# Mutating a minibinder against Cmr5

The target was the CRISPR type III-B/RAMP module-associated protein Cmr5 from Pyramidobacter.

Target sequence: MLTNGQKMARAAFTAVKKVCAGGKYEDYKRFALSFPCLIHSCGLVQAATFADAKGQTKYLEGLQEVLQNVETGCSDDLVASAREADLKEYMRLSRRALEAAAWIKRCCESLDGAENGGPR

Starting binder sequence: GAREAFEELARIFGPEPREVFEAALDIPSASHLEAFFDSFVQHLAWGIETLRDDEEEVEKYRRAQRVLRRHADDIEELIAEARRREAS

Predicted complex (target, then binder):
Amino acid sequence: MLTNGQKMARAAFTAVKKVCAGGKYEDYKRFALSFPCLIHSCGLVQAATFADAKGQTKYLEGLQEVLQNVETGCSDDLVASAREADLKEYMRLSRRALEAAAWIKRCCESLDGAENGGPR
Amino acid sequence: GAREAFEELARIFGPEPREVFEAALDIPSASHLEAFFDSFVQHLAWGIETLRDDEEEVEKYRRAQRVLRRHADDIEELIAEARRREAS
């Protein structure tokens, strides 16, 4: 049985690899590297709304997929889920989203290291 | 006005909040814009509760609460303008 962290890490790697294959990885990566900070400083609803306004659809899809792997309840509309949550559920959702965003960031950093350090 | 609030938040948390809140000015739905600011109020309360052992960080969130109170009329006017646009 995988831990929630292991489930998130595997899902994050899958989501990032999908974008790498698509050819618009640089813009996605810049956004993904900043997103944990956006949640911390601005809040989950604010960060997710900003991602949507910036057209970061692939990022939001990946984040939601990672969260689905730990059965959080924000299956297809993170902004709506966060908006409707009471304070306790908002705190849980925000913590899970921050963890998922951190895994996506780590996956992007891992691919940078492999890409920079190897003839691939 | 409201942009002054965004600048003050940027002094507290760094430039990212300014970019995020400036993008919120383009939210077409008045109800979504209102929820955006309401959830930020909740976020600040969350930060104070979860970080209460870190006095320096908690003070940042309390400063942000004061910014919102000082600019409450400006923020309410943004929401009211959005409602007027929807009604026309």
């Amino acid at each position: 049985m995988l831990t929630n962290g292991q489930k998130m890490a595997r899902a994050a790697f899958t989501a990032v690899k999908k974008v790498c294959a698509g050819g618009k990885y640089e813009d996605y990566k810049r956004f993904a590297l900043s997103f944990p900070c956006l949640i911390h400083s601005c809040g989950l609803v604010q960060a997710a709304t900003f991602a949507d306004a910036k057209g970061q659809t692939k990022y939001l899809e990946g984040l939601q997929e990672v969260l689905q792997n730990v059965e959080t309840g924000c299956s297809d509309d993170l902004v709506a889920s966060a908006r409707e949550a009471d304070l306790k559920e908002y705190m849980r959702l925000s913590r899970r989203a921050l963890e998922a965003a951190a895994w996506i960031k780590r996956c992007c950093e891992s691919l940078d290291g492999a890409e920079n350090g190897g003839p691939r | 006005g409201a942009r002054e609030a965004f600048e003050e938040l940027a002094r507290i948390f760094g430039p990212e909040p300014r970019e995020v809140f400036e993008a919120a000015l383009d939210i077409p739905s008045a109800s979504h814009l209102e929820a955006f600011f309401d959830s930020f109020v909740q976020h600040l309360a969350w930060g104070i509760e979860t970080l209460r052992d870190d006095e320096e960080e908690v003070e940042k969130y309390r400063r942000a609460q004061r910014v919102l109170r000082r600019h409450a009329d400006d923020i309410e006017e943004l929401i009211a303008e959005a409602r007027r646009r929807e009604a026309s």

All structures and binding effects described here came from computation, not from measurement.

## 1. F36E

In the starting design, which served as the first template, F36 on binder helix 3 lay against target Q46 and T49 and hydrogen-bonded to Q46 through its backbone. In a word, the prediction for F36E was worse. The mutant had no reliable placement on the target. Glutamate retains the backbone needed for that bond, so the likelier cause was the exchange of a nonpolar ring for a charge that is costly to bury.

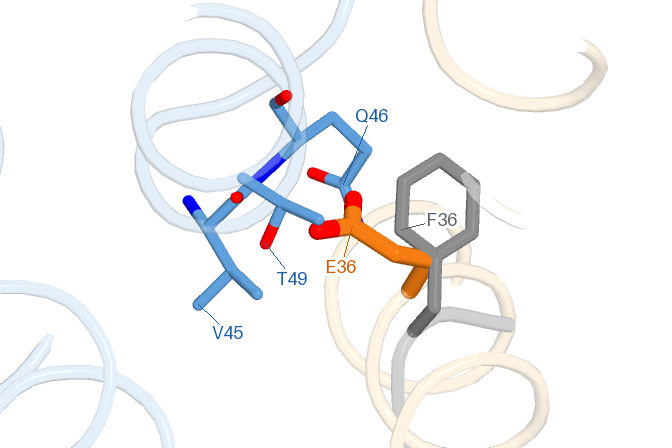
F36E laid onto the template's pose near target V45, Q46 and T49, with the old side chain gray, the new one orange and target residues blue. Here and below, any dashes link polar atoms that lie close in one sampled model; the text counts only contacts that most of the models share.

## 2. H43S

Binder H43, also on helix 3, hydrogen-bonded to the backbone of target H40 and G43 while resting against C42 and G43. With H43S, the complex was predicted to be less stable, and its geometry became uncertain. Serine can form hydrogen bonds, but it was probably too short to fill the space the ring had occupied.

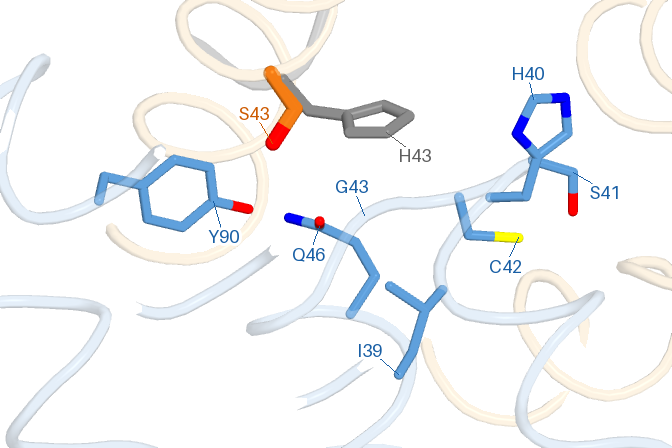
H43S superimposed on the template's pose, with target H40, C42 and G43.

## 3. F13K

F13, on binder helix 1, touched target S41. Essentially, F13K left predicted binding where it was. Lysine still reached S41, binder P17 joined it there, and binder H43 lost its hydrogen bond to the target's G43 backbone. This contact apparently did not require an aromatic ring.

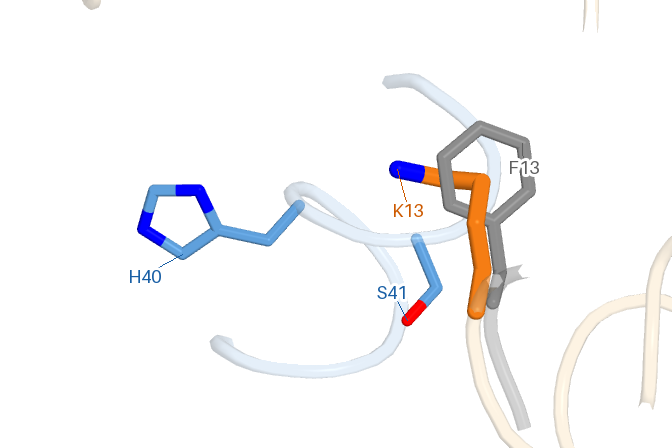
F13K beside target H40 and S41.

## 4. F40A

Binder F40 sat on helix 3 against target C42 and Q46. The computed effect of F40A on binding was negligible. Alanine only grazed Q46 and no longer reached C42, which suggested that the ring contributed little despite its place within the interface.

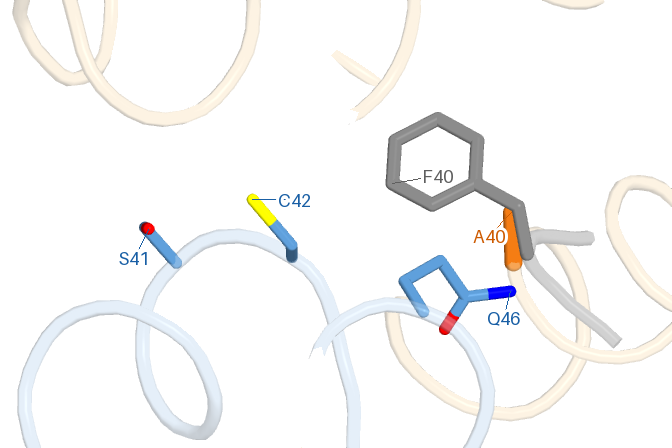
F40A with target S41, C42 and Q46.

## 5. A23H

A23, on binder helix 2, made contact with target F50. By prediction, A23H bound neither more tightly nor more loosely than the template. Histidine kept F50 and extended to target A53, while binder Y61 gained a hydrogen bond to target H40. There seemed to be room for a larger side chain, but no reward for it.

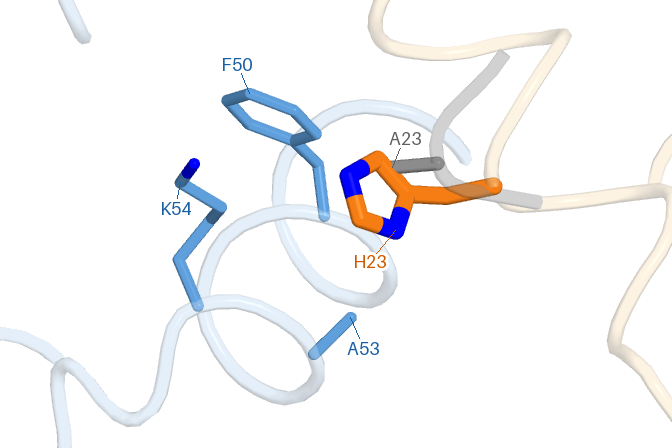
A23H near target F50, A53 and K54.

## 6. H43F

This design put a hydrophobic ring in place of the histidine that bonded to the target's H40 and G43 backbone and leaned on C42 and G43. The predicted result of H43F was best summed up as neutral. Phenylalanine could not make those bonds, but it lay across target H40, S41, C42, G43 and Y90. The broader packing may have offset the lost polar contacts. The template kept its histidine.

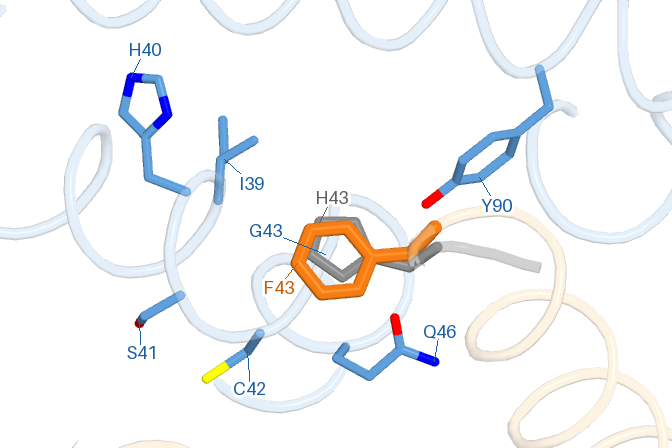
H43F among target H40, S41, C42, G43 and Y90.

## 7. S39G

Binder S39, on helix 3, nestled against target V45 and hydrogen-bonded to Q46. Once the binder carried S39G, the modelled complex was less stable. No trustworthy binding arrangement emerged. Glycine removes both the hydroxyl and the carbon available for packing, and it tends to loosen helices, so any of these could have contributed.

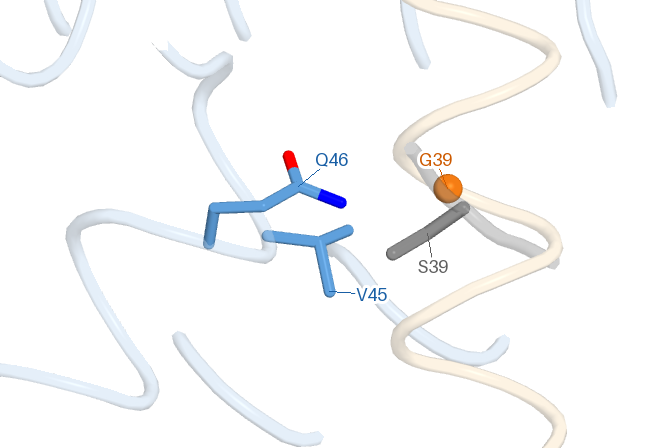
S39G next to target V45 and Q46.

## 8. A23W

Here the alanine touching target F50 became a much bulkier tryptophan. On balance, A23W moved predicted binding neither up nor down.

The new ring covered target T49, F50 and A53. Binder E16, V20 and H43 picked up contacts with target C37, L38 and H40, respectively. Meanwhile, binder F36 lost touch with T49, F40 lost touch with Q46, and S39 gave up its hydrogen bond to Q46. The gains and losses may have cancelled.

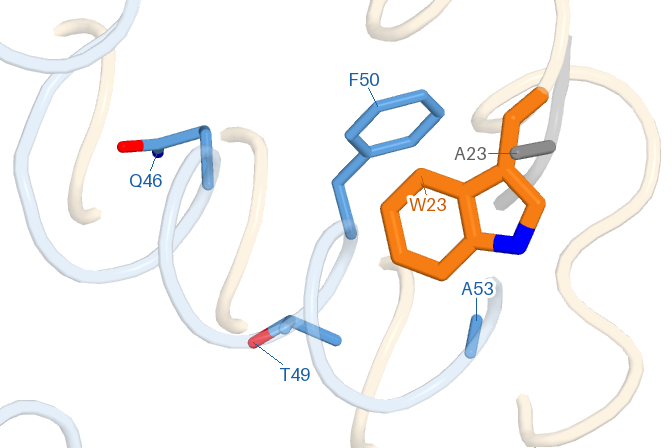
A23W alongside target Q46, T49, F50 and A53.

## 9. H43Q

Glutamine replaced binder H43, the ring that bonded to the target backbone at H40 and G43. The calculated effect of H43Q on binding was unfavorable, and the binder's position was left in doubt. Glutamine can often mimic histidine's hydrogen bonding, so this result, together with the tolerated phenylalanine, suggested that a flat, rigid shape mattered here.

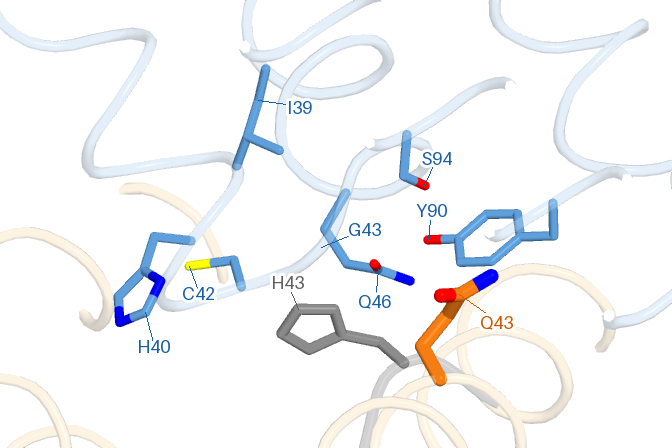
H43Q overlaid on the template's pose, with target H40, C42, G43 and Y90.

## 10. F36S

This design swapped the binder phenylalanine covering target Q46 and T49 for a small, uncharged residue. F36S was predicted to make a looser binder than the template, and it yielded no dependable model of the complex. Since serine and glutamate both fell short, charge alone was an unlikely explanation. The shared loss was the large nonpolar ring.

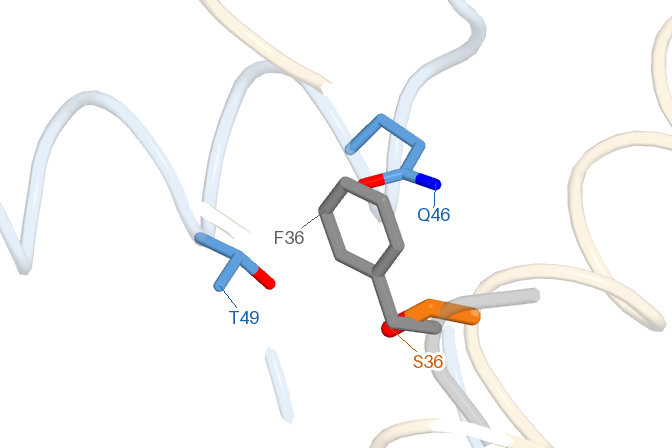
F36S facing target Q46 and T49.

## 11. I27L

I27, in the binder loop between helices 2 and 3, rested on target T49. The one-word forecast for I27L was neutral. Leucine held the same contact, so the branching of this hydrophobic side chain appeared to matter little.

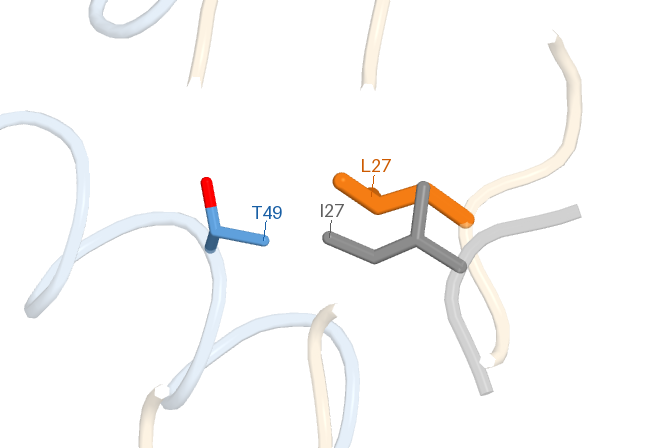
I27L beside target T49.

## 12. H43T

Threonine took the place of binder H43, which had lain over target C42 and G43 and bonded to the neighboring backbone. With H43T in place, the complex was expected to be less stable. The binding mode could not be established with confidence. Like serine and glutamine, threonine offered hydrogen bonding without a ring, and that appeared insufficient.

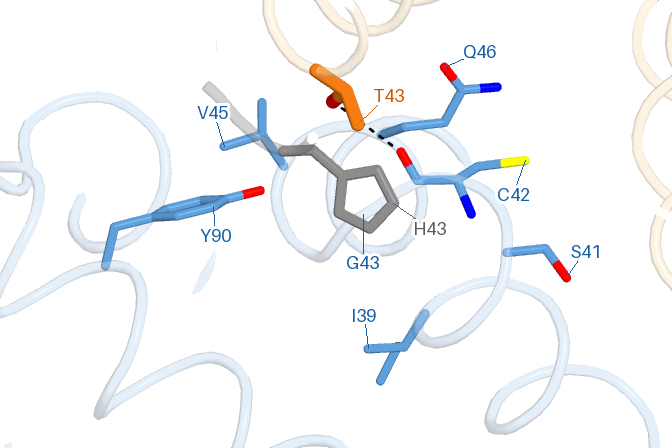
H43T near target S41, C42, G43 and Y90.

## 13. E19L

E19, on binder helix 2, lay against target F50. Overall, E19L barely shifted predicted binding. Leucine kept the contact and added no others. A hydrophobic residue might seem the natural partner for F50, but the methylene groups of glutamate may already have served that purpose.

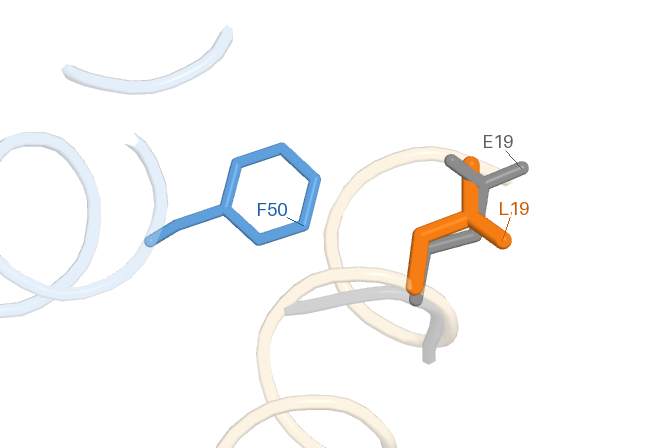
E19L against target F50.

## 14. S39T

This mutation added a methyl group to the binder serine that touched target V45 and hydrogen-bonded to Q46. The computed effect of S39T on binding was favorable, and this design became the template.

Threonine made the same contacts as serine, so they did not by themselves explain the gain. Its methyl may have fitted more snugly beside V45 or held the hydroxyl in place. Either reading would agree with the poorer result for glycine.

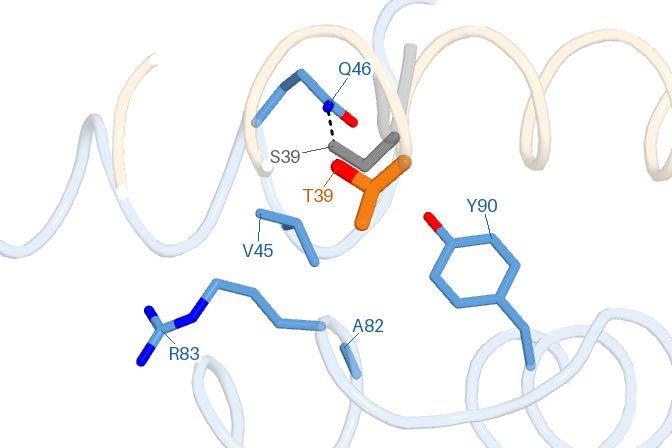
S39T with target V45, Q46, R83 and Y90.

## 15. H43F

H43F was now tried on the template carrying T39. There, binder H43 hydrogen-bonded to the backbone of target H40 and lay against H40, C42 and G43. The mutant was predicted to be a far looser binder than the template, with no credible placement on the target.

The same mutation had been neutral alongside S39. Positions 39 and 43 lie one helical turn apart, so threonine may have left less room for phenylalanine to settle, although no contacts confirmed this. A ring alone was evidently not enough in every background.

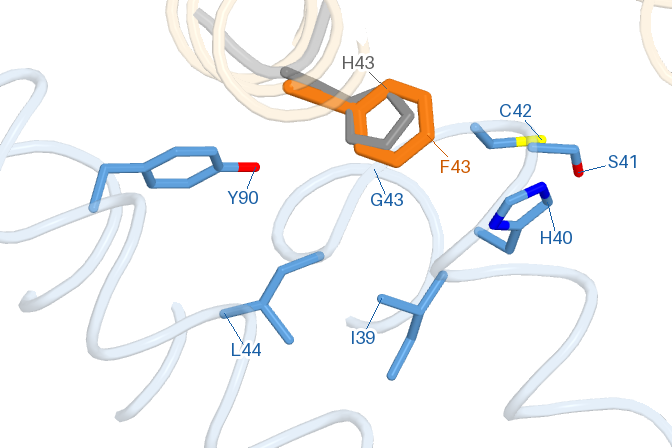
H43F laid onto the pose of the T39 template, near target H40, C42, G43 and Y90.

## 16. G47Q

G47, on binder helix 3, had no consistent contact with the target. Put briefly, the prediction for G47Q was far better, and it joined S39T in the template.

Glutamine hydrogen-bonded to both the backbone and the side chain of target H40. Binder W46 gained contacts with target L87 and Y90, and P17 gained one with L38, which E16 no longer touched. The amide probably supplied an anchor where glycine had nothing to offer, and replacing glycine may also have steadied the helix.

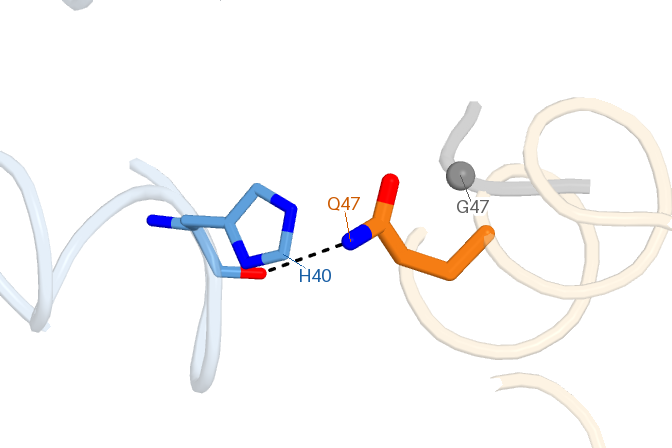
G47Q beside target H40.

## 17. Y61F

Y61, on binder helix 4, hydrogen-bonded to the backbone of target H40. With Y61F, the modelled complex was about as stable as before.

Lacking the hydroxyl, the ring leaned on target H40 and S41. Binder E57 gained a hydrogen bond to H40, binder H43 traded a bond to the S41 backbone for one to the I39 backbone, and A23 lost contact with target F50. The hydroxyl seemed dispensable, perhaps because nearby residues compensated. The template retained Y61.

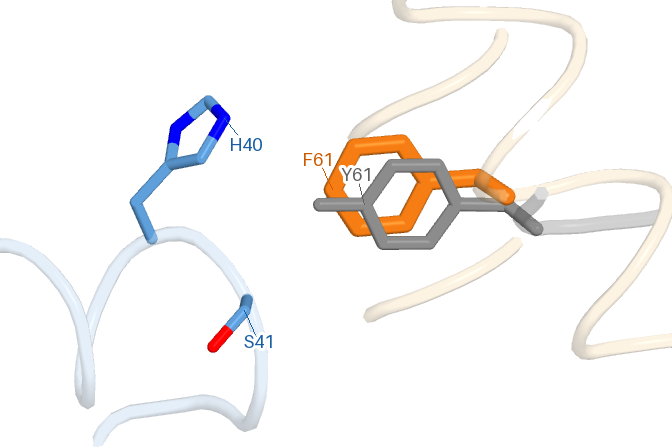
Y61F next to target H40 and S41.

## 18. Q47M

Binder Q47 held target H40 through hydrogen bonds to its backbone and side chain. In short, Q47M pushed predicted binding down, and the template kept its glutamine.

Methionine touched H40 without bonding to it. The contacts of binder P17 with target L38, and of W46 with L87 and Y90, disappeared as well. Methionine is similar in size and also suits helices, so the benefit of glutamine probably depended on its amide more than on bulk or helix stability alone.

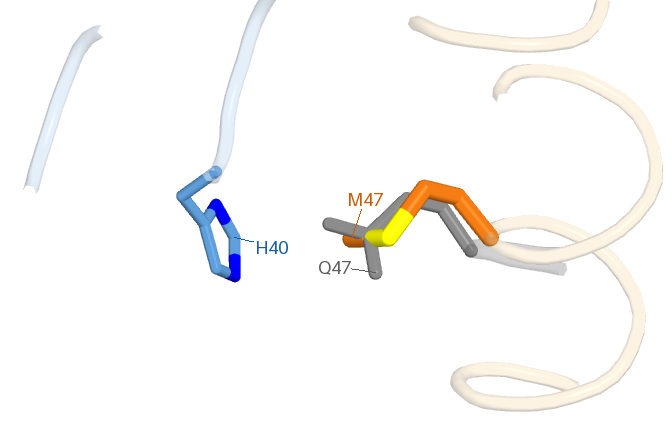
Q47M beside target H40.

## The final design and what Cmr5 wants

The best design was S39T+G47Q. Its predicted binding was far better than that of the starting design, and its interface was modelled with confidence.

Final binder sequence: GAREAFEELARIFGPEPREVFEAALDIPSASHLEAFFDTFVQHLAWQIETLRDDEEEVEKYRRAQRVLRRHADDIEELIAEARRREAS

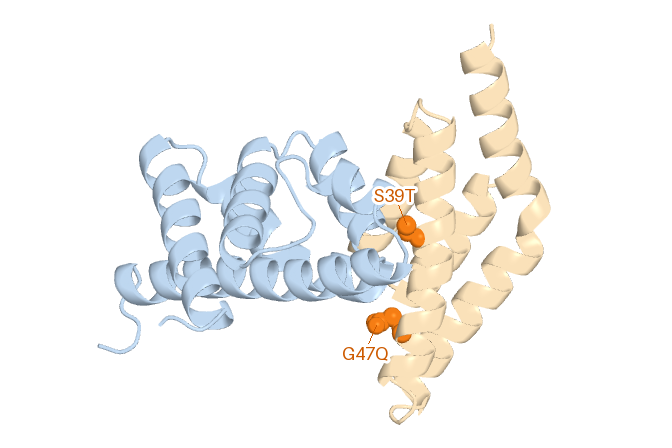
The final complex, with the target pale blue, the binder pale orange and the side chains of S39T+G47Q as orange spheres.

The predictions favored an interface carried by one face of binder helix 3. Position 36 called for a large nonpolar side chain over target Q46 and T49, with phenylalanine the best of those tried. Position 39 preferred threonine, which could meet V45 while bonding to Q46. Position 43 was best left as histidine, pairing a ring against C42 and G43 with hydrogen bonds to the backbone around H40. Position 47 favored glutamine, whose amide engaged H40. Binder W46 covered target L87, Y90 and M91 but was never mutated, so its contribution remained untested.

Binder positions 13, 19, 23, 27, 40 and 61 accepted the mutations tried without predicted gain, even where larger side chains added contacts. The predictions argued against glutamate or serine at 36, glycine at 39, serine, threonine or glutamine at 43, and glycine or methionine at 47. Above all, they disfavored phenylalanine at 43 alongside T39, so a mutation tolerated in one template deserves a fresh check in the next.